Client: How can an antibody grip a site made largely of polar loops around a short helical stretch? My target is a Lactobacillus iron-sulfur cluster biosynthesis family protein.

Target: MSNSETVNVNIKSAAADKVKNQVEDGQIVLLSLNDGSNKYSDVGGSCAAGSRFQFVILDKQDPDFSIEVENNAGLKIYTSPAEMQYLGNDLVVDVKNAAMSLSDDSGVIDGAMTINEYKPSDQ

Starting Fv: VH: QVQLVQSGAEVKKPGASVKVSCKASGFTFTYYGMHWVRQAPGQRLEWMGWILPKYDYTIYDAKFQGRVTITRDTSASTAYMELSSLRSEDTAVYYCARDGGGNPRLDVWGQGTLVTVSS VL: DIVMTQSPDSLAVSLGERATINCKSSQSLLLSGLTRQYLAWYQQKPGQPPKLLIYWASTRASGVPDRFSGSGSGTDFTLTISSLQAEDVAVYYCKQNLYPQTFGGGTKVEIK

Here is the predicted structure of the unmutated complex.
């Protein structure tokens, strides 16, 4: 983990467009691992194969994801301590080669980051 | 300068508990994750779990779930690992190790604490 | 769990010769679009804690001599000691950092 300052992500315009097209008013976004460590992981589902990270779109905030991620896209983004283990400084989300890419000050973390909407099955 | 100093060796009977301390110096304790790894005699290293001291957030390997508790005291720059319901197969050297940040890399290790479980 | 398999279990190499240690993971550690592989190599001498040598599969840790190098991707990884020195006698472990984190079984390197 890098330091005790706030988490900040620079979301480039093409990536911001992709995320905003799926986020409705009042929804929030999680920066979440997709590795089986949390309930939003879909390692056997229909999400993009091989992605380690994802944006998860939710109707209600999850108290387990309480770390606010500052961003330039006007999105309500949160993460959890588990994700912080893998993230460096100066996070960037961009579109490269038609795929959404997550990087930090040491380079690319995930070049095929996904966006998924979480709908509880009883709703 | 940067170091982790662990508490001394322990001899325990089956069914008892042990609590090993790991005191950090030379770096800001809350900026790094802390892992616990053990090694039984002649065996491979075995990851037990880790804590993020800033958030008091822990993850354990499932095989220790229910028996291991990792805690910290941020004012003392100290992490703790407590293992309960000890068995003879828990005889091992227990290490704490600092996560180097940005990429989980165990870049600073404590000297190890031998825990012997014998009747 | 991701199983890490090292080969060989032990290796005897003459001073100044190349030592090659292999590590295979039961799952790819290189997922689509990832450039960073969370695979590390550790050296452990008798009676000592492990020492980090390599992280991100190929990045040498600070203070580690140039004769140590890491390579590979996906499921197959290699630690190479280009010119074995007497002080390199140790057990070498690979480790992956997906959950749960797991180590390889180790490779004991000896002077022949």
């Amino acid at each position: 983990m890098s330091n005790s300052e706030t988490v900040n992500v620079n979301i480039k315009s093409a990536a911001a467009d992709k995320v905003k097209n799926q986020v409705e008013d009042g929804q929030i976004v999680l920066l979440s691992l997709n590795d089986g460590s949390n309930k939003y992981s879909d390692v056997g589902g229909s999400c993009a194969a091989g992605s380690r990270f994802q944006f998860v779109i939710l109707d209600k905030q999850d108290p387990d994801f309480s770390i606010e991620v500052e961003n330039n896209a006007g999105l309500k983004i949160y993460t959890s301590p588990a994700e912080m283990q893998y993230l460096g400084n100066d996070l960037v989300v961009d579109v490269k080669n038609a795929a959404m890419s997550l990087s930090d000050d040491s380079g690319v973390i995930d070049g095929a980051m996904t966006i998924n909407e979480y709908k509880p099955s009883d709703q | 300068q940067v170091q982790l100093v662990q508490s001394g060796a322990e001899v325990k009977k089956p069914g008892a508990s042990v609590k090993v301390s790991c005191k950090a110096s030379g770096f800001t304790f809350t900026y790094y994750g802390m892992h616990w790894v053990r090694q039984a005699p002649g065996q491979r290293l075995e990851w037990m779990g880790w804590i993020l001291p800033k958030y008091d957030y822990t993850i354990y390997d499932a095989k220790f779930q229910g028996r291991v508790t990792i805690t910290r005291d941020t004012s003392a720059s100290t992490a703790y690992m407590e293992l309960s319901s000890l068995r003879s197969e828990d005889t091992a050297v227990y290490y704490c190790a600092r996560d180097g940040g940005g990429n989980p890399r165990l870049d600073v290790w404590g000297q190890g604490t031998l825990v012997t479980v014998s009747s | 769990d991701i199983v890490m398999t090292q080969s060989p279990d032990s290796l005897a190499v003459s001073l100044g010769e190349r030592a090659t240690i292999n590590c295979k993971s039961s799952q790819s550690l290189l997922l689509s679009g990832l450039t960073r592989q969370y695979l590390a190599w550790y050296q452990q001498k008798p009676g000592q804690p492990p020492k980090l040598l390599i992280y991100w599969a190929s990045t040498r840790a600070s203070g580690v001599p140039d004769r140590f190098s890491g390579s590979g991707s996906g499921t197959d990884f290699t630690l190479t000691i280009s010119s074995l020195q007497a002080e390199d006698v140790a057990v070498y472990y690979c480790k992956q950092n997906l959950y749960p984190q797991t180590f390889g079984g180790g490779t004991k390197v000896e002077i022949k």

Consultant: It must cover exposed side chains while replacing the hydrogen bonds that polar groups make with water. Every structure and binding outcome here is computed, not measured. H: and L: mark the antibody's heavy and light chains, each numbered sequentially; unprefixed residues are the target's. The starting Fv is our baseline until something beats it.

Client: Is H:Y55R+H:Y57S favourable for binding?

Consultant: No, it is predicted to be strongly unfavourable. In CDR-H2, H:Tyr55 rests against Met1, Ile67 and Pro81, and H:Tyr57 against Pro81 and Ala82. The variant has no reliable pose; a charged chain and a small hydroxyl probably cover this nonpolar patch poorly.

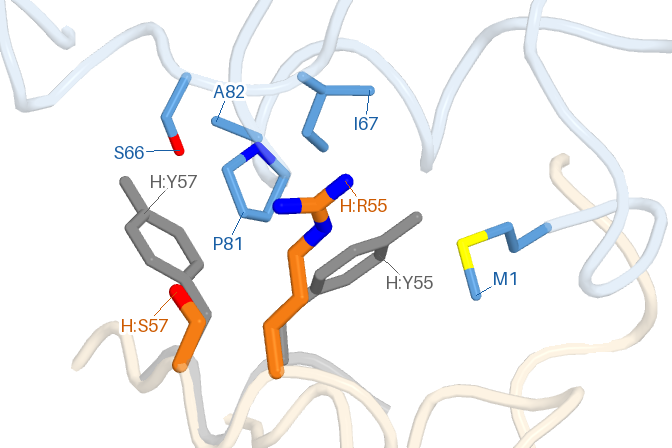
H:Y55R+H:Y57S laid onto the earlier pose near Ile67, Pro81 and Ala82, with old side chains gray, new ones orange and target residues blue. In every panel, a dashed line is a polar contact in that particular model; the text goes by what most predictions agree on, which may be fewer bonds.

Client: True or false: H:Y31R+H:G101R+L:G33S favours binding.

Consultant: False; predicted binding falls sharply. In the baseline, H:Tyr31 lies against Asn3 and Ser4, H:Gly101 grazes Met1, and L:Gly33 shares a backbone hydrogen bond with Gly111. With no trustworthy pose afterwards, blame cannot be assigned.

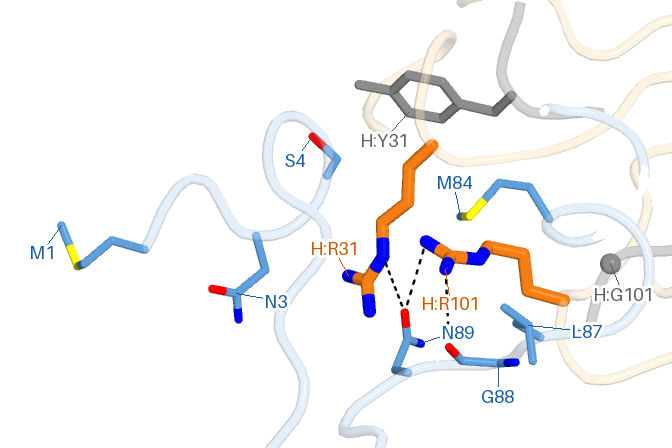
H:Y31R+H:G101R with Asn3, Ser4, Met84 and Asn89.

Client: Does the antibody attach better after H:G101R+L:T35G?

Consultant: Yes, it is predicted to, and this becomes the baseline. Where glycine offered little, H:Arg101 in CDR-H3 lies along Met84 and hydrogen-bonds to Asn89 and the Gly88 backbone. H:Leu52 also reaches Met84. L:Gly35 gives up threonine's packing and hydrogen bond with Val108. Arginine's reach and polar tip plausibly explain the gain, though neither edit appears alone.

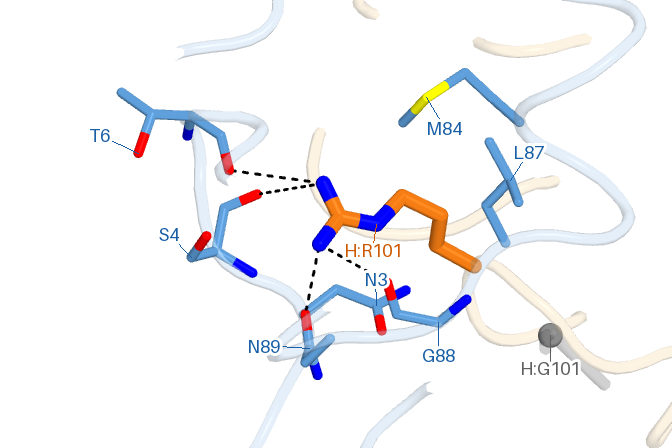
H:G101R with Met84, Gly88 and Asn89.

Client: Does H:Y31R+H:R101K lose affinity?

Consultant: Yes, predicted affinity drops. H:Arg31 loses tyrosine's contacts with Asn3 and Glu5. H:Lys101 still bonds to Asn89, but loses the Met84 packing and the Gly88 backbone bond, while H:Gly102 loses its bond to Leu87. Positive charge alone seems insufficient here.

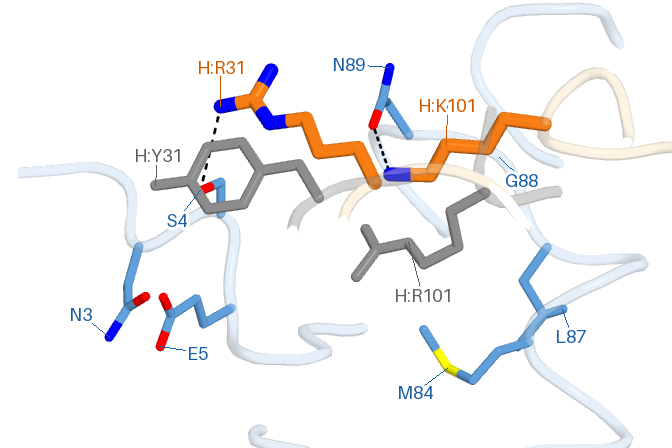
H:R101K+H:Y31R with Asn3, Glu5, Met84, Gly88 and Asn89.

Client: Is H:G100T+H:G102M tighter or looser than the baseline?

Consultant: Looser, by prediction. H:Thr100 loses glycine's faint contact with Asn3. H:Met102 touches Gly88, but the backbone bond to Leu87 disappears. Added side chains may keep CDR-H3 from approaching closely.

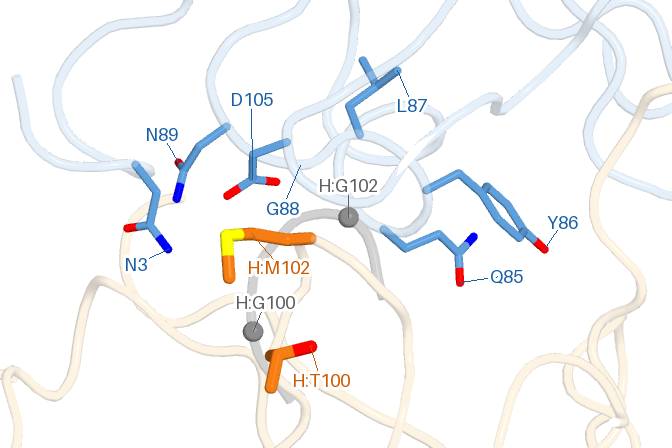
H:G102M+H:G100T with Asn3, Leu87 and Gly88.

Client: Where does H:R101S+L:L34V+L:G35R stand?

Consultant: Far behind the baseline in predicted binding, with no dependable pose. Serine is probably too short to span Met84 to Asn89 as arginine does. In CDR-L1, the edits also shorten L:Leu34, which contacts Gly111, and add bulk beside Ile109 and Asp110, so the cause may be shared.

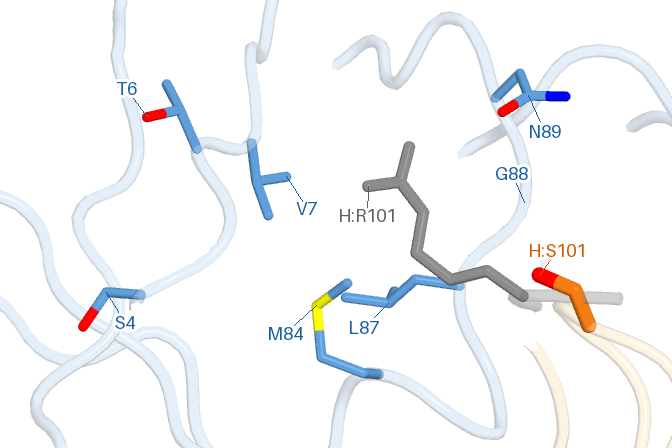
H:R101S with Met84, Gly88 and Asn89.

Client: Is H:G102Y+L:R36V a favourable change?

Consultant: No, the prediction is strongly unfavourable, and the pose is uncertain. Valine cannot reproduce L:Arg36's salt bridge to Asp104 or its bond to the Gly107 backbone. Tyrosine may also crowd the spot where H:Gly102 meets Leu87.

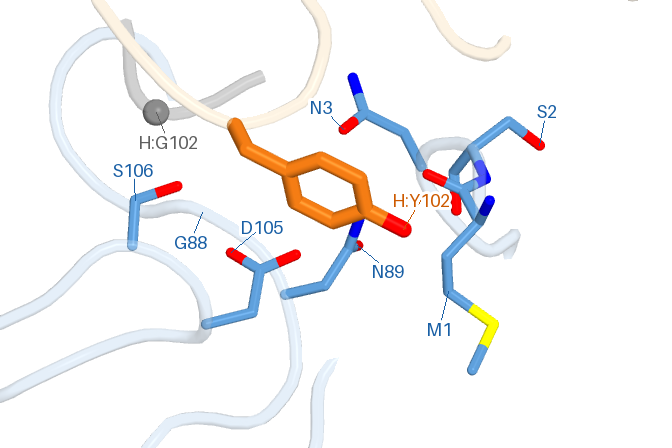
H:G102Y laid onto the earlier pose near Gly88, Asn89 and Asp105.

Client: True or false: H:Y55M+H:Y57W+L:Y38K favours binding.

Consultant: False; modelled binding is much weaker, without a convincing pose. The tyrosines being replaced cover Ile67, Pro81, Ala82 and, from the light chain, Tyr86. Methionine and tryptophan are hydrophobic but differently shaped, and lysine puts charge beside a ring; any could be responsible.

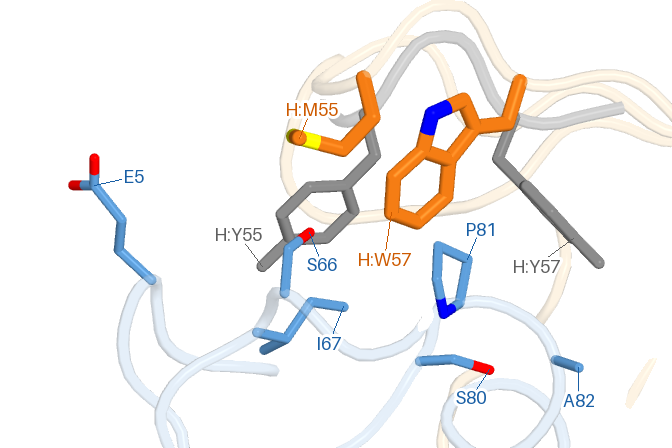
H:Y57W+H:Y55M laid onto the earlier pose near Ile67, Pro81 and Ala82.

Client: Does it attach better after H:Y32W+L:L34A?

Consultant: No, it is expected to attach less well. H:Trp32 packs against Ser2 and Asn3, where tyrosine only brushed Asn3, but L:Ala34 loses leucine's contact with Gly111. The H:Gly102 bond to Leu87 goes too, as do light-chain contacts with Ala49 and Gly50. These losses apparently outweigh the larger ring.

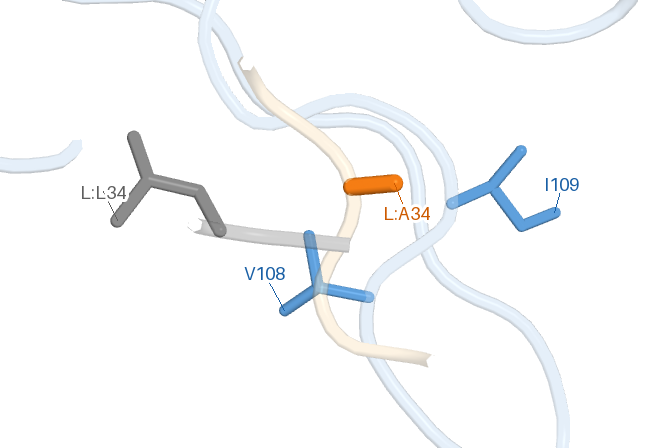
L:L34A near Val108 and Ile109, with the old binder laid onto the new pose.

Client: Does H:K54R+H:G102A lose affinity?

Consultant: Yes, a large loss is predicted, and no pose is credible. The baseline's H:Lys54 bonds to the Glu5 backbone, and H:Gly102 to Leu87's. Every replacement of that glycine has fared worse, suggesting that even a methyl is unwelcome, though each came with another edit.

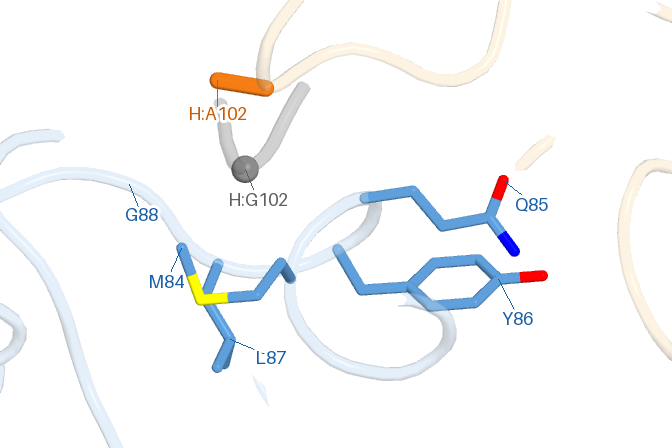
H:G102A with Gln85, Leu87 and Gly88.

Client: Is H:Y57F+L:R36T tighter or looser?

Consultant: Looser, the prediction says. H:Phe57 keeps Pro81 but loses Ala82. L:Thr36 merely skims Val108, giving up arginine's links to Asp104 and Gly107. As with valine, a short neutral side chain seems a poor partner for this acidic spot.

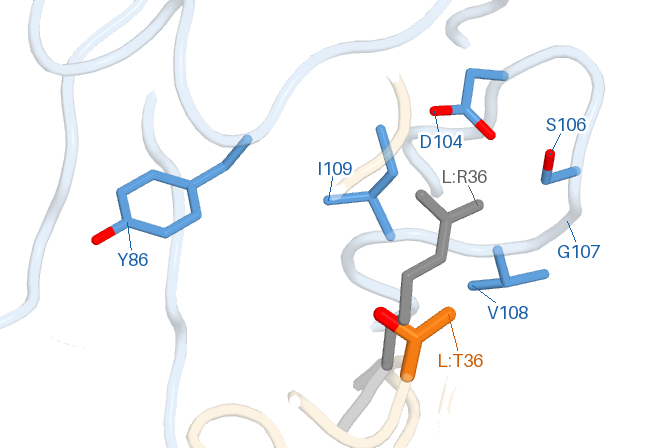
L:R36T with Asp104, Gly107 and Val108.

Client: Where does H:I59E+L:Q27R+L:Y38F stand?

Consultant: Behind the baseline in predicted binding. H:Glu59 grazes Gln85 as isoleucine did, L:Arg27 loses glutamine's light touch on Ala48 and Ala49, and L:Phe38 still meets Tyr86. Other light-chain packing on Ala49 and Gly50 vanishes, while H:Tyr31 gains Ser4. These shifts offer no clear explanation.

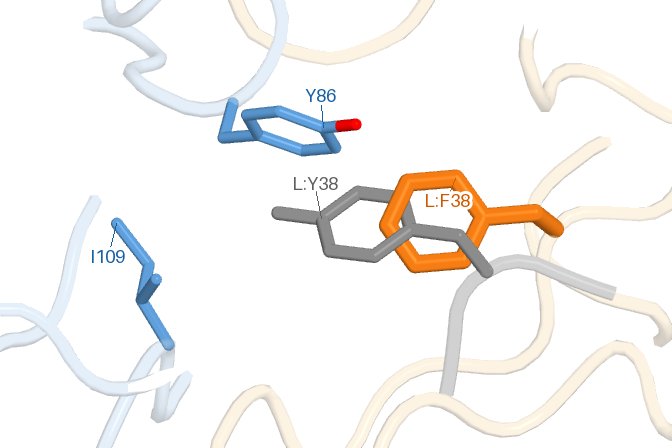
L:Y38F with Tyr86 and Ile109.

Client: Is H:G33I+L:S32G+L:G33S favourable?

Consultant: Yes, it is predicted to be, and all these edits carry forward. None of the positions holds a steady contact in the preceding baseline. Now H:Ile33 packs against Gln85, L:Gly32 pairs backbone to backbone with Ser51, and L:Ser33 nestles against Gly111 and Ala112, with backbone hydrogen bonds to Asp110 and Gly111. H:Gly102 bonds to Gln85, and H:Lys54 forms a salt bridge with Glu5. Moving the glycine may let CDR-L1 fit better, but the credit is joint.

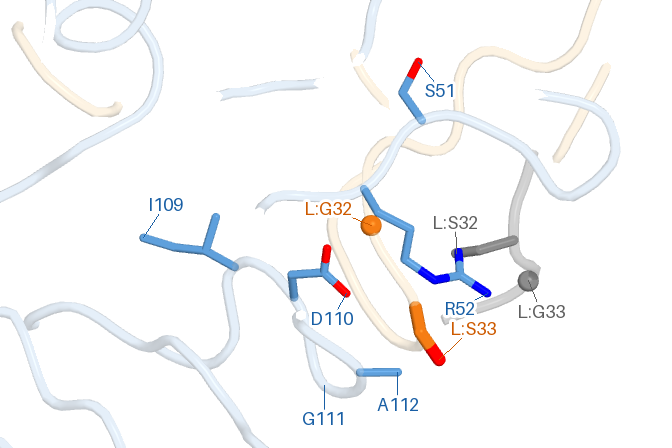
L:G33S+L:S32G near Ser51, Asp110, Gly111 and Ala112, with the old binder laid onto the new pose.

Client: True or false: H:Y55V+L:S33W favours binding.

Consultant: False; computed binding weakens. L:Trp33 keeps serine's contacts without adding partners. H:Val55 loses Ile67 and scarcely reaches Pro81, so the missing tyrosine ring is the likelier cause.

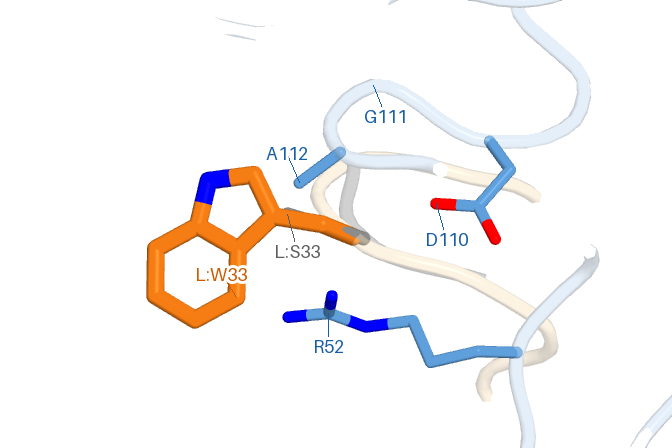
L:S33W with Asp110, Gly111 and Ala112.

Client: Does it attach better after H:L52F+L:Y99R?

Consultant: Yes, better attachment is predicted, so both edits stay. H:Phe52 covers Pro81 and Met84, whereas leucine in the baseline covers only Pro81. In CDR-L3, L:Arg99 replaces a tyrosine lacking steady contacts, lying against Asp35 and Gly36 and engaging Asp35 through a salt bridge and a bond to its backbone. L:Asn97 and L:Leu98 pick up Tyr86, though H:Lys54 loses its salt bridge. Broader nonpolar cover and the new charge pair may both contribute.

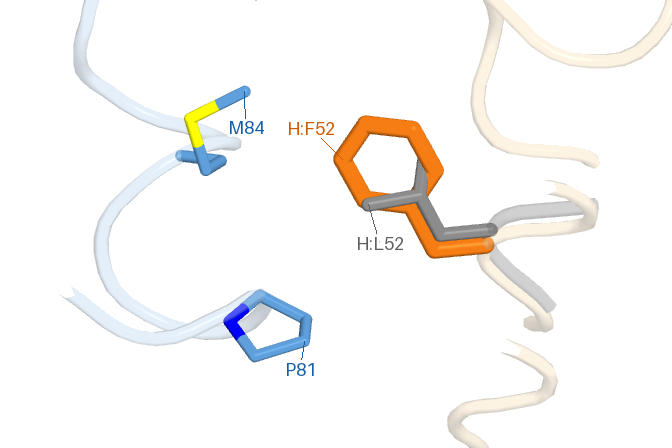
H:L52F with Pro81 and Met84.

Client: Which design is best overall?

Consultant: That one, carrying H:G33I+H:L52F+H:G101R+L:S32G+L:G33S+L:T35G+L:Y99R. Its predicted binding is far better than the start's, with a confidently modelled interface.

Final Fv: VH: QVQLVQSGAEVKKPGASVKVSCKASGFTFTYYIMHWVRQAPGQRLEWMGWIFPKYDYTIYDAKFQGRVTITRDTSASTAYMELSSLRSEDTAVYYCARDGRGNPRLDVWGQGTLVTVSS VL: DIVMTQSPDSLAVSLGERATINCKSSQSLLLGSLGRQYLAWYQQKPGQPPKLLIYWASTRASGVPDRFSGSGSGTDFTLTISSLQAEDVAVYYCKQNLRPQTFGGGTKVEIK

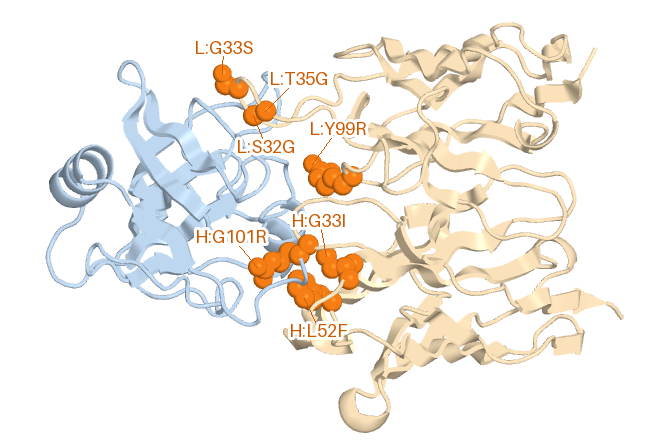
The whole final complex, with the target pale blue, the binder pale orange and side chains that differ from the start as orange spheres.

Client: What does this target want from a binder?

Consultant: The predictions favour rings over the nonpolar patch: H:Phe52, H:Tyr55 and H:Tyr57 around Pro81, reaching Ile67, Ala82 and Met84. H:Ile33 covers Gln85, H:Tyr31 holds Asn3 to Glu5, and H:Pro104, L:Leu31, L:Tyr38 and L:Leu98 surround Tyr86.

They favour arginine where reach and polar bonding coincide: H:Arg101 at Met84 and Asn89, L:Arg36 at Asp104, and L:Arg99 at Asp35. Small residues suit places where backbones meet, namely H:Gly102, L:Gly32 and L:Ser33.

They argue against adding a side chain at H:Gly102, shortening H:Arg101, L:Arg36 or L:Leu34, and replacing H:Tyr31, H:Tyr55 or H:Tyr57. Because edits always come in groups, each preference remains an inference.